# Side-chain changes in a minibinder against a DUF3301 domain-containing protein

A lone threonine interrupts a run of hydrophobic side chains near the N-terminus of the target, a DUF3301 domain-containing protein from Gammaproteobacteria. The site takes in the helix carrying this threonine and a neighbouring set of strands. The binder, 85 residues long, meets it with two helices.

Target sequence: MFDLQSILWLTLIFLAIYYWRGALLVKDRAYAAAQKRCDEMQVQLLDENVYLRRLWFKRNDLGKLSLWRAFYFEFTVTGGDRYYGRVIMLGSRITQVELDPHRLH

Starting design: GPPPPSEEAEFRREARALIALNRRLIPIIERIMEEMAAEAERRAEEGEPYEDEEEEEEVEEKFRLLTAIALALKFQNALLEAILA

In silico complex, binder last:
């Protein structure tokens, strides 16, 4: 029992959900992954933030053009140093979390 | 009671028109996305990174929006075609 107006509303709802979920989830997932990795390595995530440093386009597993992102974050081992890490994402999926070489104290 | 046949025919006519419109729009949107990707690739190859975080976020937001729109139109067409079948 769908009429055309109902179809248009469903389309708008789909668009709204997809757009806003994608934006919020990607950065939140990158932050959560960075925090988890820092906790595992017993280092402290600085500024409680990740920031987009680089983006590029690559085809995903389905052969469609997709956005690759590198979110950078900073962490400290002793409180007096700063090291960098990165979260590499393909679309909304985390592919890698890397920490630059650092000394454990 | 059931809807008159003229209302069904009008729905089907409007649905087919929307499908045709979306079929024209989707390739245009996807072409724009390909051009954005080509520009980003060229910048990376020529060592011209985006200067600040705001510029990179704007490109990301625009690409995400176009992707969402193209998918929404494809979703709409899939739904309309299923109803018309």
């Amino acid at each position: 029992m769908f009429d055309l107006q109902s179809i248009l509303w469903l389309t708008l709802i789909f668009l709204a959900i997809y757009y806003w979920r994608g934006a919020l989830l990607v950065k939140d997932r990158a932050y959560a992954a960075a925090q988890k990795r820092c906790d595992e390595m017993q280092v402290q995530l600085l500024d409680e933030n990740v920031y987009l440093r680089r983006l590029w386009f690559k085809r995903n597993d389905l052969g469609k053009l997709s956005l690759w992102r590198a979110f950078y974050f900073e962490f400290t081992v002793t409180g007096g140093d700063r090291y960098y890490g990165r979260v590499i994402m393909l679309g909304s999926r985390i592919t890698q979390v890397e920490l630059d070489p650092h000394r454990l104290h | 009671g059931p809807p008159p046949p003229s209302e069904e025919a009008e729905f089907r006519r409007e649905a087919r028109a929307l499908i045709a419109l979306n079929r024209r729009l989707i390739p245009i949107i996807e072409r724009i996305m390909e051009e954005m990707a080509a520009e980003a690739e060229r910048r990376a190859e020529e060592g011209e990174p985006y200067e600040d975080e705001e510029e990179e976020e704007e490109v990301e937001e625009k690409f995400r929006l176009l992707t969402a729109i193209a998918l929404a139109l494809k979703f709409q067409n899939a739904l309309l075609e299923a109803i018309l079948a």

All structures and outcomes here are computed predictions rather than measurements, and real binding may differ. Each step changes binder residues in the running best, which at first is the starting design.

## Step 1: methionine 33 to isoleucine, arginine 64 to glycine

With methionine 33 changed to isoleucine and arginine 64 to glycine, the predicted grip on the target is looser than before. In the starting design Met33, on helix 1, only grazes target Leu65. Arg64, on helix 2, lies against target Tyr19 and Ala23 and hydrogen-bonds to the Tyr19 backbone. The variant cannot be placed reliably. Glycine removes a side chain and tends to destabilize helices, making it a plausible but unisolated cause. Neither change is kept.

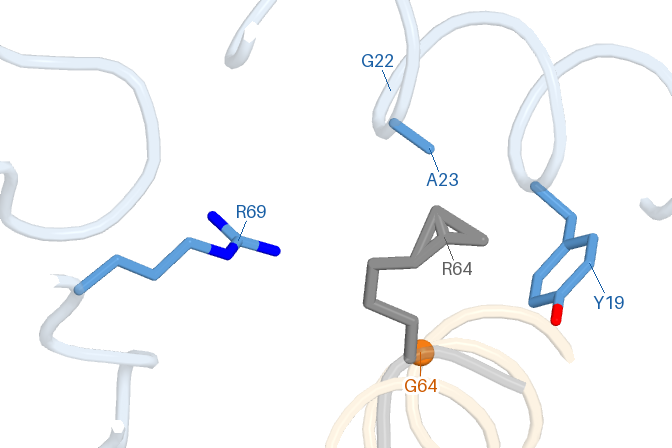
Arginine 64 to glycine, with the old side chain gray, the new residue orange, and target Tyr19, Gly22, Ala23 and Arg69 blue. In every panel, a dashed line is a polar contact in that particular model; the text goes by what most predictions agree on, which may be fewer bonds.

## Step 2: alanine 40 to glutamate, glutamate 60 to arginine

The thing to know about alanine 40 to glutamate with glutamate 60 to arginine is that the pair weakens the modelled interaction. Binder Ala40 rests on target Phe57, while binder Glu60 forms a salt bridge with target Arg69. No dependable arrangement emerges for the variant. A charge beside the aromatic ring could be responsible, as could repulsion between the arginines. The starting design stays.

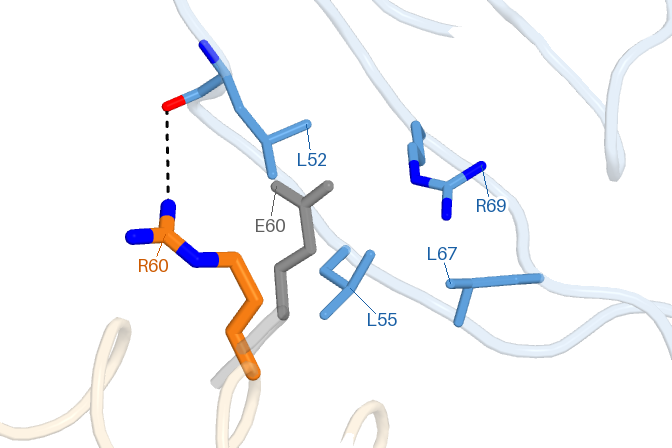
Glutamate 60 to arginine beside target Leu52, Leu55, Leu67 and Arg69.

## Step 3: glutamate 56 to methionine

The glutamate 56 to methionine variant is set against the running best, and its predicted binding is far superior. From helix 2, the glutamate touches only target Leu55, whereas methionine lies along the strand across Leu52, Arg53, Arg54 and Leu55. Binder Ala44 and Pro49 also settle against target Trp56, and binder Val59 meets target Leu55. A flexible, uncharged side chain probably suits these leucines better than a carboxylate, which is costly to pull out of water. The change carries forward.

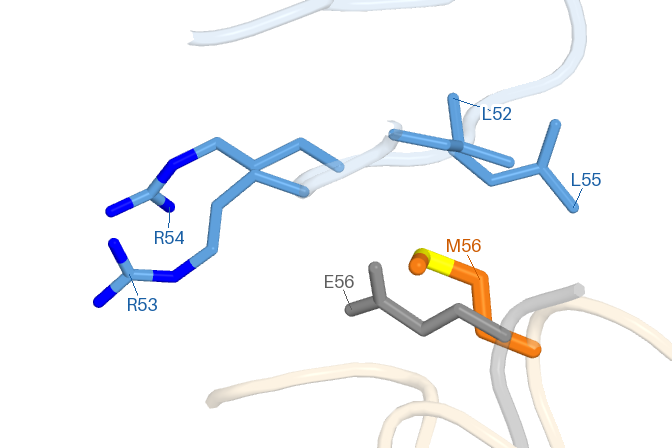
Glutamate 56 to methionine with target Leu52, Arg53, Arg54 and Leu55.

## Step 4: isoleucine 69 to glutamate

The isoleucine 69 to glutamate variant's computed grip is about as tight as before. Isoleucine sits against Leu15 on the target helix, which glutamate only brushes. Binder Ala68 loses target Tyr18, while binder Ala40 gains target Trp56. The packing at position 69 appears dispensable, but the running best keeps its isoleucine.

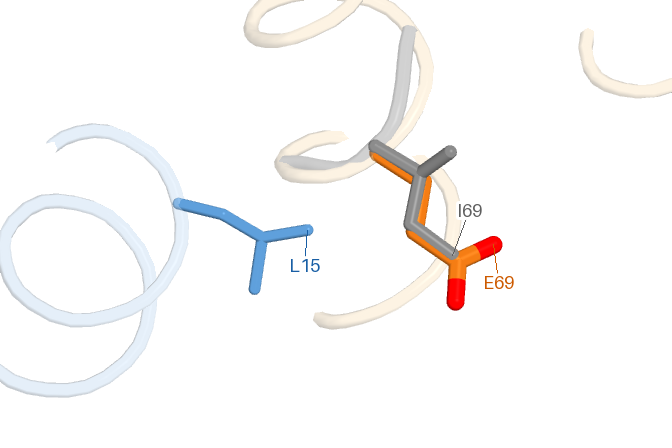
Isoleucine 69 to glutamate next to target Leu15.

## Step 5: proline 49 to glutamate, alanine 68 to glycine

Changing proline 49 to glutamate and alanine 68 to glycine is predicted to weaken the interaction greatly. Pro49, in the binder's loop, leans on target Trp56, but glutamate finds no lasting partner. Binder Ala68 fits against target Tyr18 and Tyr19, while glycine scarcely reaches Leu15 and Tyr18. Both changes remove packing and loosen the backbone, so either could account for the loss. Both are dropped.

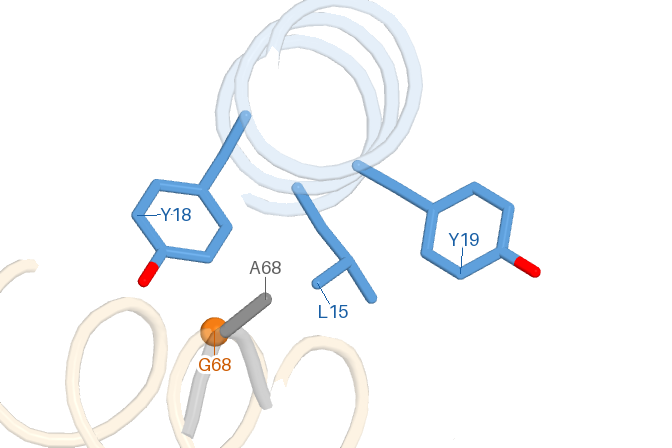
Alanine 68 to glycine facing target Leu15, Tyr18 and Tyr19.

## Step 6: methionine 36 to phenylalanine, alanine 72 to leucine

Set against the running best, the variant with methionine 36 to phenylalanine and alanine 72 to leucine is far inferior in predicted binding. Beforehand, binder Met36 skims target Phe57 and binder Ala72 nestles against target Phe14 and Leu15. Afterwards the binder's placement is uncertain. Added bulk may crowd either spot, and this step cannot tell which. The running best is unchanged.

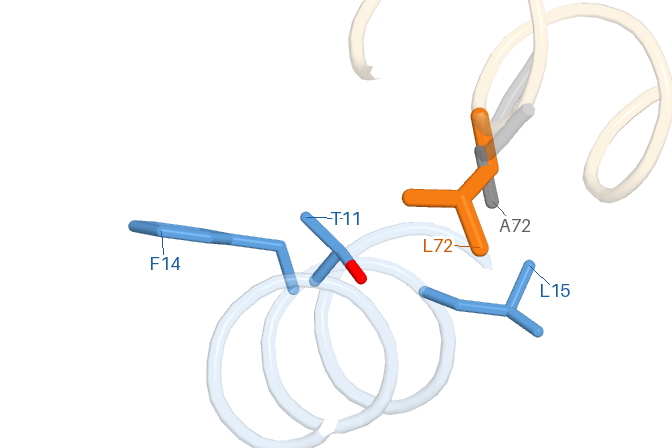
Alanine 72 to leucine with target Thr11, Phe14 and Leu15.

## Step 7: glutamate 60 to glutamine, leucine 80 to isoleucine

After glutamate 60 to glutamine and leucine 80 to isoleucine, the modelled grip is not appreciably tighter or looser. Glutamine keeps target Leu55, loses Leu52, and replaces the salt bridge to Arg69 with a hydrogen bond. Near the end of helix 2, isoleucine covers target Ile7 as leucine does. A neutral polar partner for target Arg69 seems adequate here. Neither change is adopted.

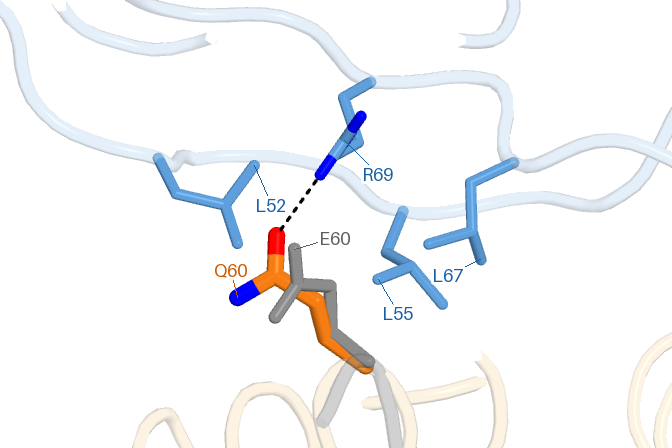
Glutamate 60 to glutamine among target Leu52, Leu55, Leu67 and Arg69.

## Step 8: arginine 64 to leucine, leucine 71 to glutamate

The thing to know about arginine 64 to leucine with leucine 71 to glutamate is that the pair strengthens the predicted interaction. Binder Leu64 gives up the hydrogen bond to the target's Tyr19 backbone, but fits among Tyr19, Gly22, Ala23 and Leu67 and puts no positive charge near Arg69. Binder Glu71 preserves the contact with target Tyr18 and adds a salt bridge to target Lys64. Both changes plausibly suit this positively charged region, and their contributions cannot be separated. Both carry forward.

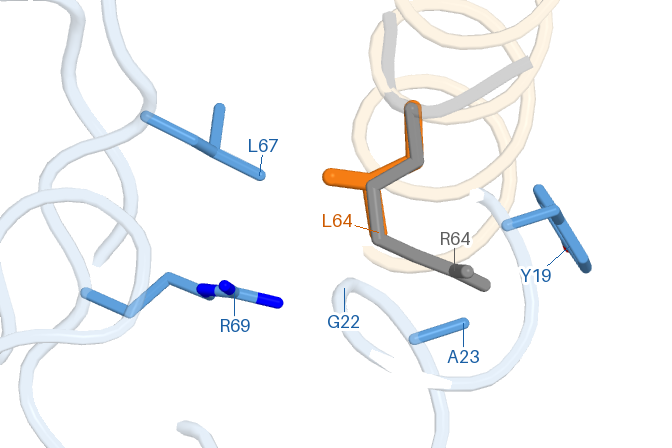
Arginine 64 to leucine with target Tyr19, Gly22, Ala23, Leu67 and Arg69.

## Step 9: glutamine 76 to isoleucine

The glutamine 76 to isoleucine variant is compared with the running best, and its computed binding is far inferior. Binder Gln76 hydrogen-bonds to Thr11, the lone threonine of the target helix. Isoleucine still touches that residue but offers its hydroxyl no partner, which probably explains much of the loss. Binder Phe11 also parts from target Asp3. Glutamine stays.

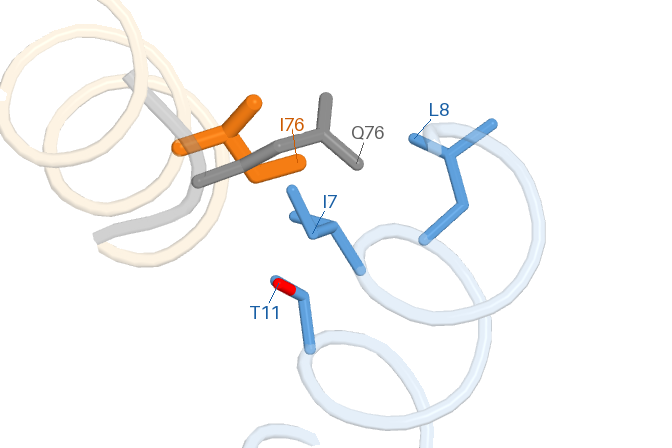
Glutamine 76 to isoleucine opposite target Ile7, Leu8 and Thr11.

## Step 10: glutamate 60 to alanine, leucine 64 to methionine

With glutamate 60 to alanine and leucine 64 to methionine, the expected grip is looser than before. Alanine loses the salt bridge to target Arg69 and hardly reaches Leu55 or Leu67. Methionine holds target Gly22, Ala23 and Leu67 but lets go of Tyr19. Binder Glu53 gains contacts, including a salt bridge to target Lys27, that apparently do not compensate. Either change may be at fault, and neither is kept.

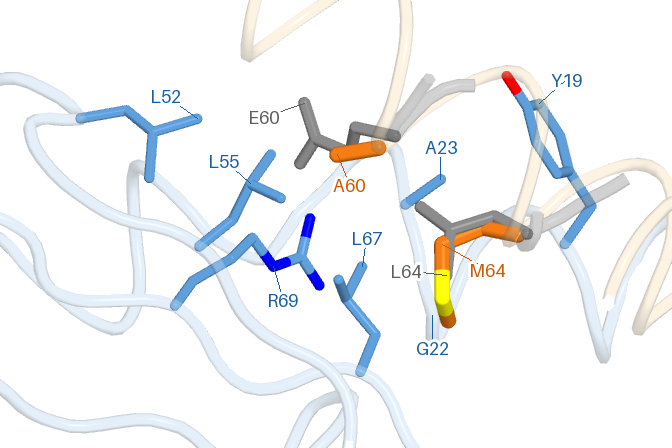
Leucine 64 to methionine and glutamate 60 to alanine with target Tyr19, Gly22, Ala23, Leu52, Leu55, Leu67 and Arg69.

## Step 11: leucine 65 to serine

Leucine 65 to serine sharply weakens the modelled interaction. The binder's leucine presses against target Tyr19, which the short, polar serine only just reaches. Contacts with the strands also rearrange, with binder Phe63 losing target Ser66. The tyrosine ring seems to need hydrophobic cover, and the leucine remains.

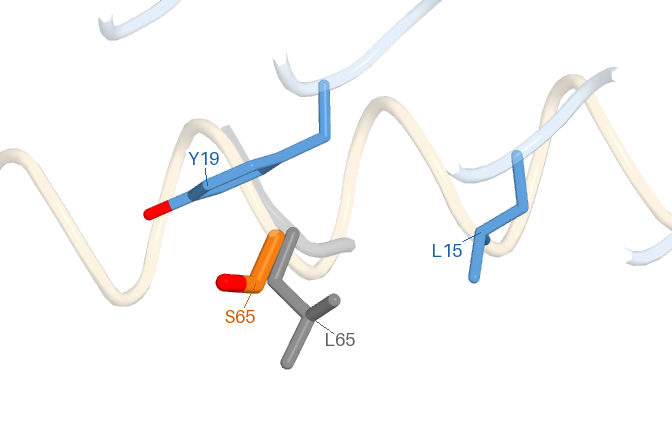
Leucine 65 to serine near target Leu15 and Tyr19.

## Step 12: phenylalanine 75 to valine

Against the running best, the phenylalanine 75 to valine variant's predicted binding is far inferior. The binder's ring spans Leu10, Thr11 and Phe14 on the target helix, and valine retains only Phe14. Binder Ile69 and Ala72 pick up nearby contacts, but these seem a poor substitute for the broad aromatic surface. The change is set aside.

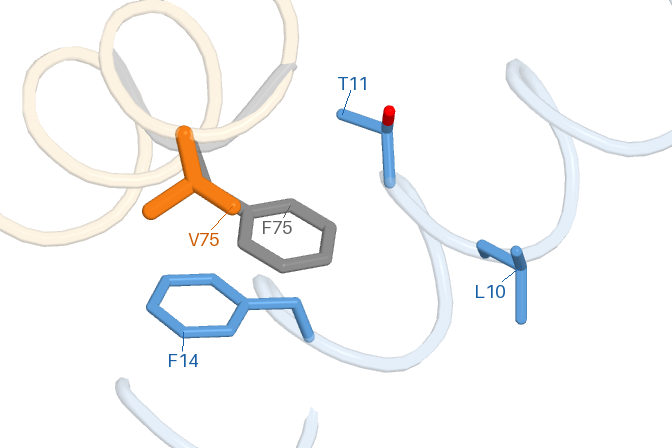
Phenylalanine 75 to valine with target Leu10, Thr11 and Phe14.

## Step 13: alanine 72 to leucine

The alanine 72 to leucine variant's computed grip is much looser than before. Leucine touches target Leu15 as alanine does, yet binder Phe75 loses target Leu10 and binder Leu64 loses target Gly22. The larger side chain may wedge the helices apart. It could also suffice to explain step 6, though the effect of phenylalanine at position 36 remains unknown. Alanine stays.

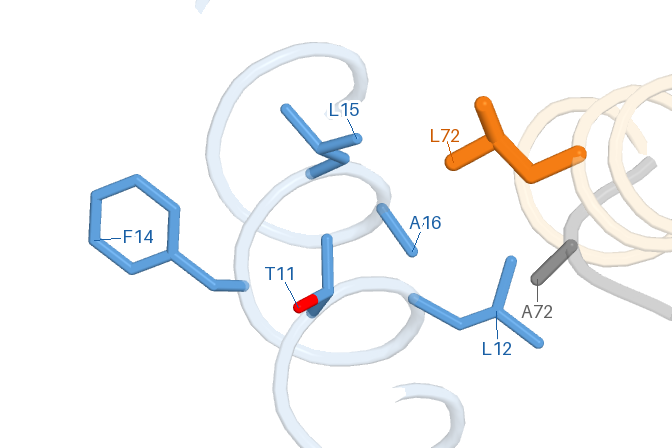
Alanine 72 to leucine alongside target Thr11, Leu12, Phe14, Leu15 and Ala16.

## Step 14: alanine 37 to methionine, threonine 67 to aspartate

Together, alanine 37 to methionine and threonine 67 to aspartate are predicted to strengthen the interaction. On helix 1, methionine meets the same target residues as alanine, Phe57 and Leu65, with more nonpolar surface to offer. On helix 2, threonine only grazes target Tyr18 and Lys64. Aspartate lies against the tyrosine, hydrogen-bonds to it and forms a salt bridge with the lysine. Binder Glu41 also gains target Trp56. Fuller packing, polar pairing or both may be responsible, and both changes join the running best.

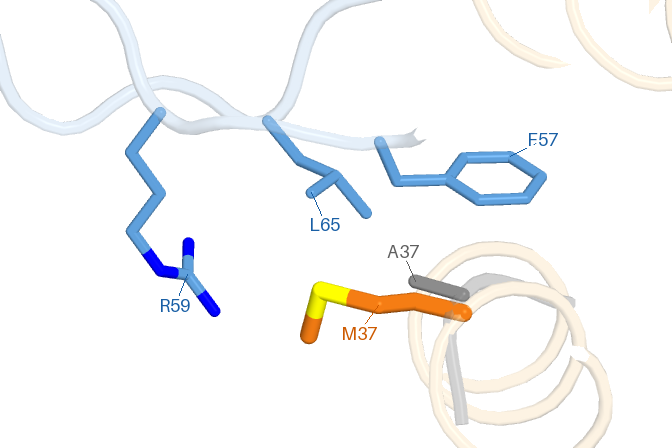
Alanine 37 to methionine with target Phe57, Arg59 and Leu65.

## Step 15: methionine 33 to glutamine, phenylalanine 75 to isoleucine

The variant with methionine 33 to glutamine and phenylalanine 75 to isoleucine is set against the running best, and its modelled binding is inferior. Position 33 stays at the fringe of target Leu65. Isoleucine keeps target Phe14 but loses Leu10 and Thr11, just as valine does in step 12, so the missing ring is the likelier cause, though it is not isolated here. Neither change carries forward.

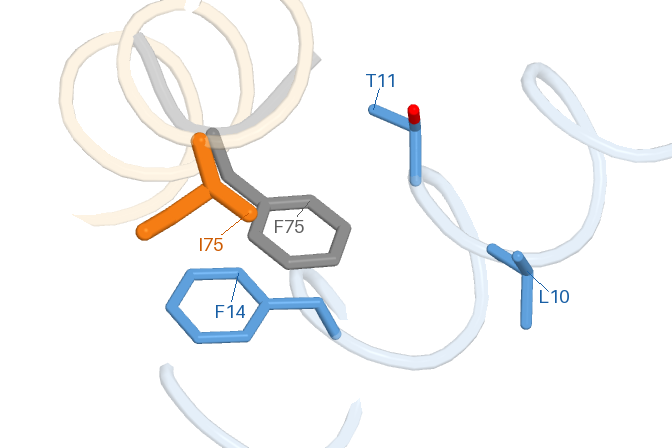
Phenylalanine 75 to isoleucine beside target Leu10, Thr11 and Phe14.

## Step 16: methionine 33 to tryptophan, phenylalanine 63 to methionine

With methionine 33 to tryptophan and phenylalanine 63 to methionine, the predicted grip is far looser. Binder Phe63 spreads over target Phe57, Leu65, Ser66 and Leu67, while methionine reaches only Phe57. Tryptophan trades a glancing touch on target Leu65 for no consistent contact, and the salt bridge from binder Glu34 to target Arg59 disappears. Lost aromatic packing and a disturbed helix 1 are both possible causes. The running best stands.

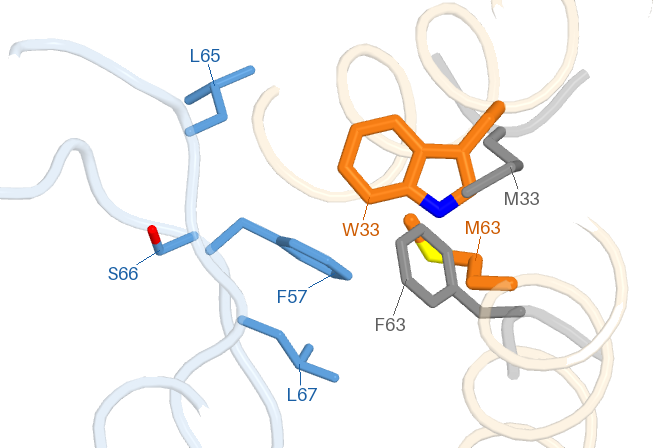
Phenylalanine 63 to methionine and methionine 33 to tryptophan with target Phe57, Leu65, Ser66 and Leu67.

## Step 17: alanine 72 to glutamate

The thing to know about alanine 72 to glutamate is that it greatly weakens the computed interaction. Alanine sits on target Phe14 and Leu15, whereas glutamate meets Leu12, Leu15 and Ala16 as the binder shifts position. Binder Phe11 and Glu14 lose contacts near the target's N-terminus, and new ones form elsewhere with target Trp9, Trp20 and Leu24. Taken with the leucine result, this suggests too little room for a larger side chain, charged or not. Alanine is retained.

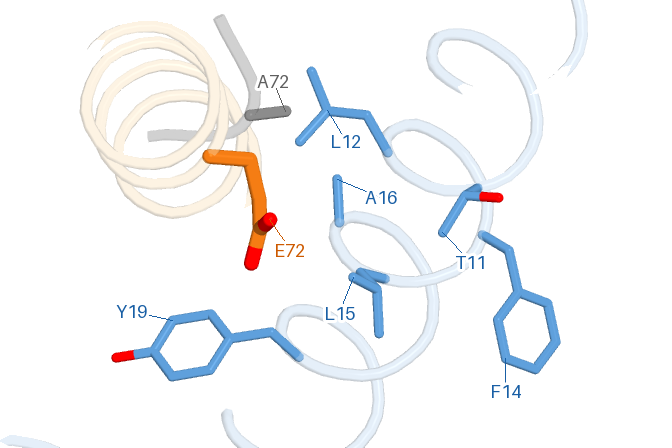
Alanine 72 to glutamate with target Thr11, Leu12, Phe14, Leu15, Ala16 and Tyr19.

## Step 18: glutamate 41 to aspartate, alanine 68 to lysine

Compared with the running best, the variant with glutamate 41 to aspartate and alanine 68 to lysine is far inferior in expected binding. Binder Glu41 normally touches target Trp56, and binder Ala68 tucks against target Tyr18 and Tyr19. The variant yields no trustworthy complex, so its contacts cannot explain the result. Lysine may be too long for the space by the tyrosines, and the shorter aspartate may also contribute. Both are dropped.

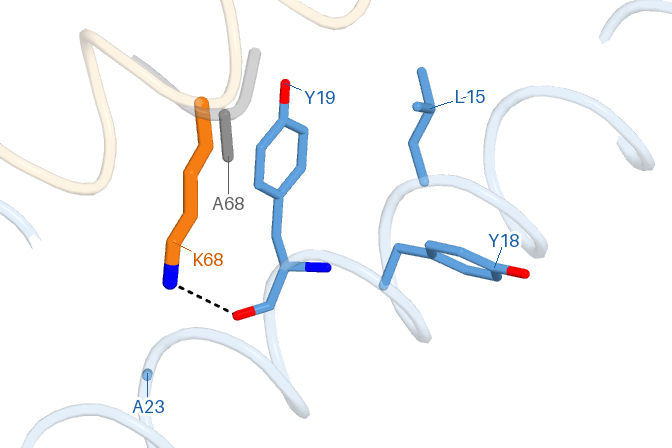
Alanine 68 to lysine facing target Leu15, Tyr18, Tyr19 and Ala23.

## The final design

The overall best is the design from step 14, with a confidently modelled interface and predicted binding far better than that of the start. It carries glutamate 56 to methionine, arginine 64 to leucine, leucine 71 to glutamate, alanine 37 to methionine and threonine 67 to aspartate.

Final sequence: GPPPPSEEAEFRREARALIALNRRLIPIIERIMEEMMAEAERRAEEGEPYEDEEEMEEVEEKFLLLDAIAEALKFQNALLEAILA

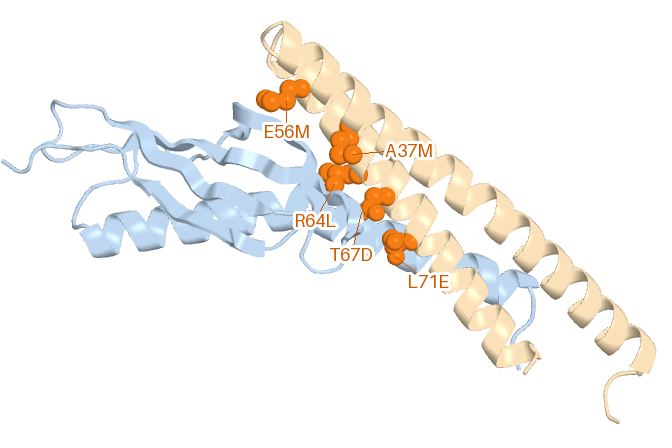
The whole final complex, with the target pale blue, the binder pale orange and the side chains that differ from the start as orange spheres.

## What this target wants from a binder

The predictions favor an interface carried mainly by binder helix 2. Single changes give the clearest evidence: methionine at 56 along the target strand, leucine at 65 against target Tyr19, a small alanine at 72, an aromatic ring at 75, and glutamine at 76 to hydrogen-bond with target Thr11. Binder position 69 appears more tolerant.

Paired changes support the rest less directly. They favor acidic side chains at binder positions 67 and 71 near target Lys64, and glutamate or glutamine at 60 for target Arg69. They also favor hydrophobic packing from binder Met37, Phe63 and Leu64, alanine at 68 beside the target's tyrosines, and proline at 49 against target Trp56.

The predictions argue against bulk at binder position 72, smaller side chains at 65 and 75, and loss of the hydrogen bond at 76. More tentatively, they disfavor glycine at 64 or 68, lysine at 68, and positive charge near target Arg69.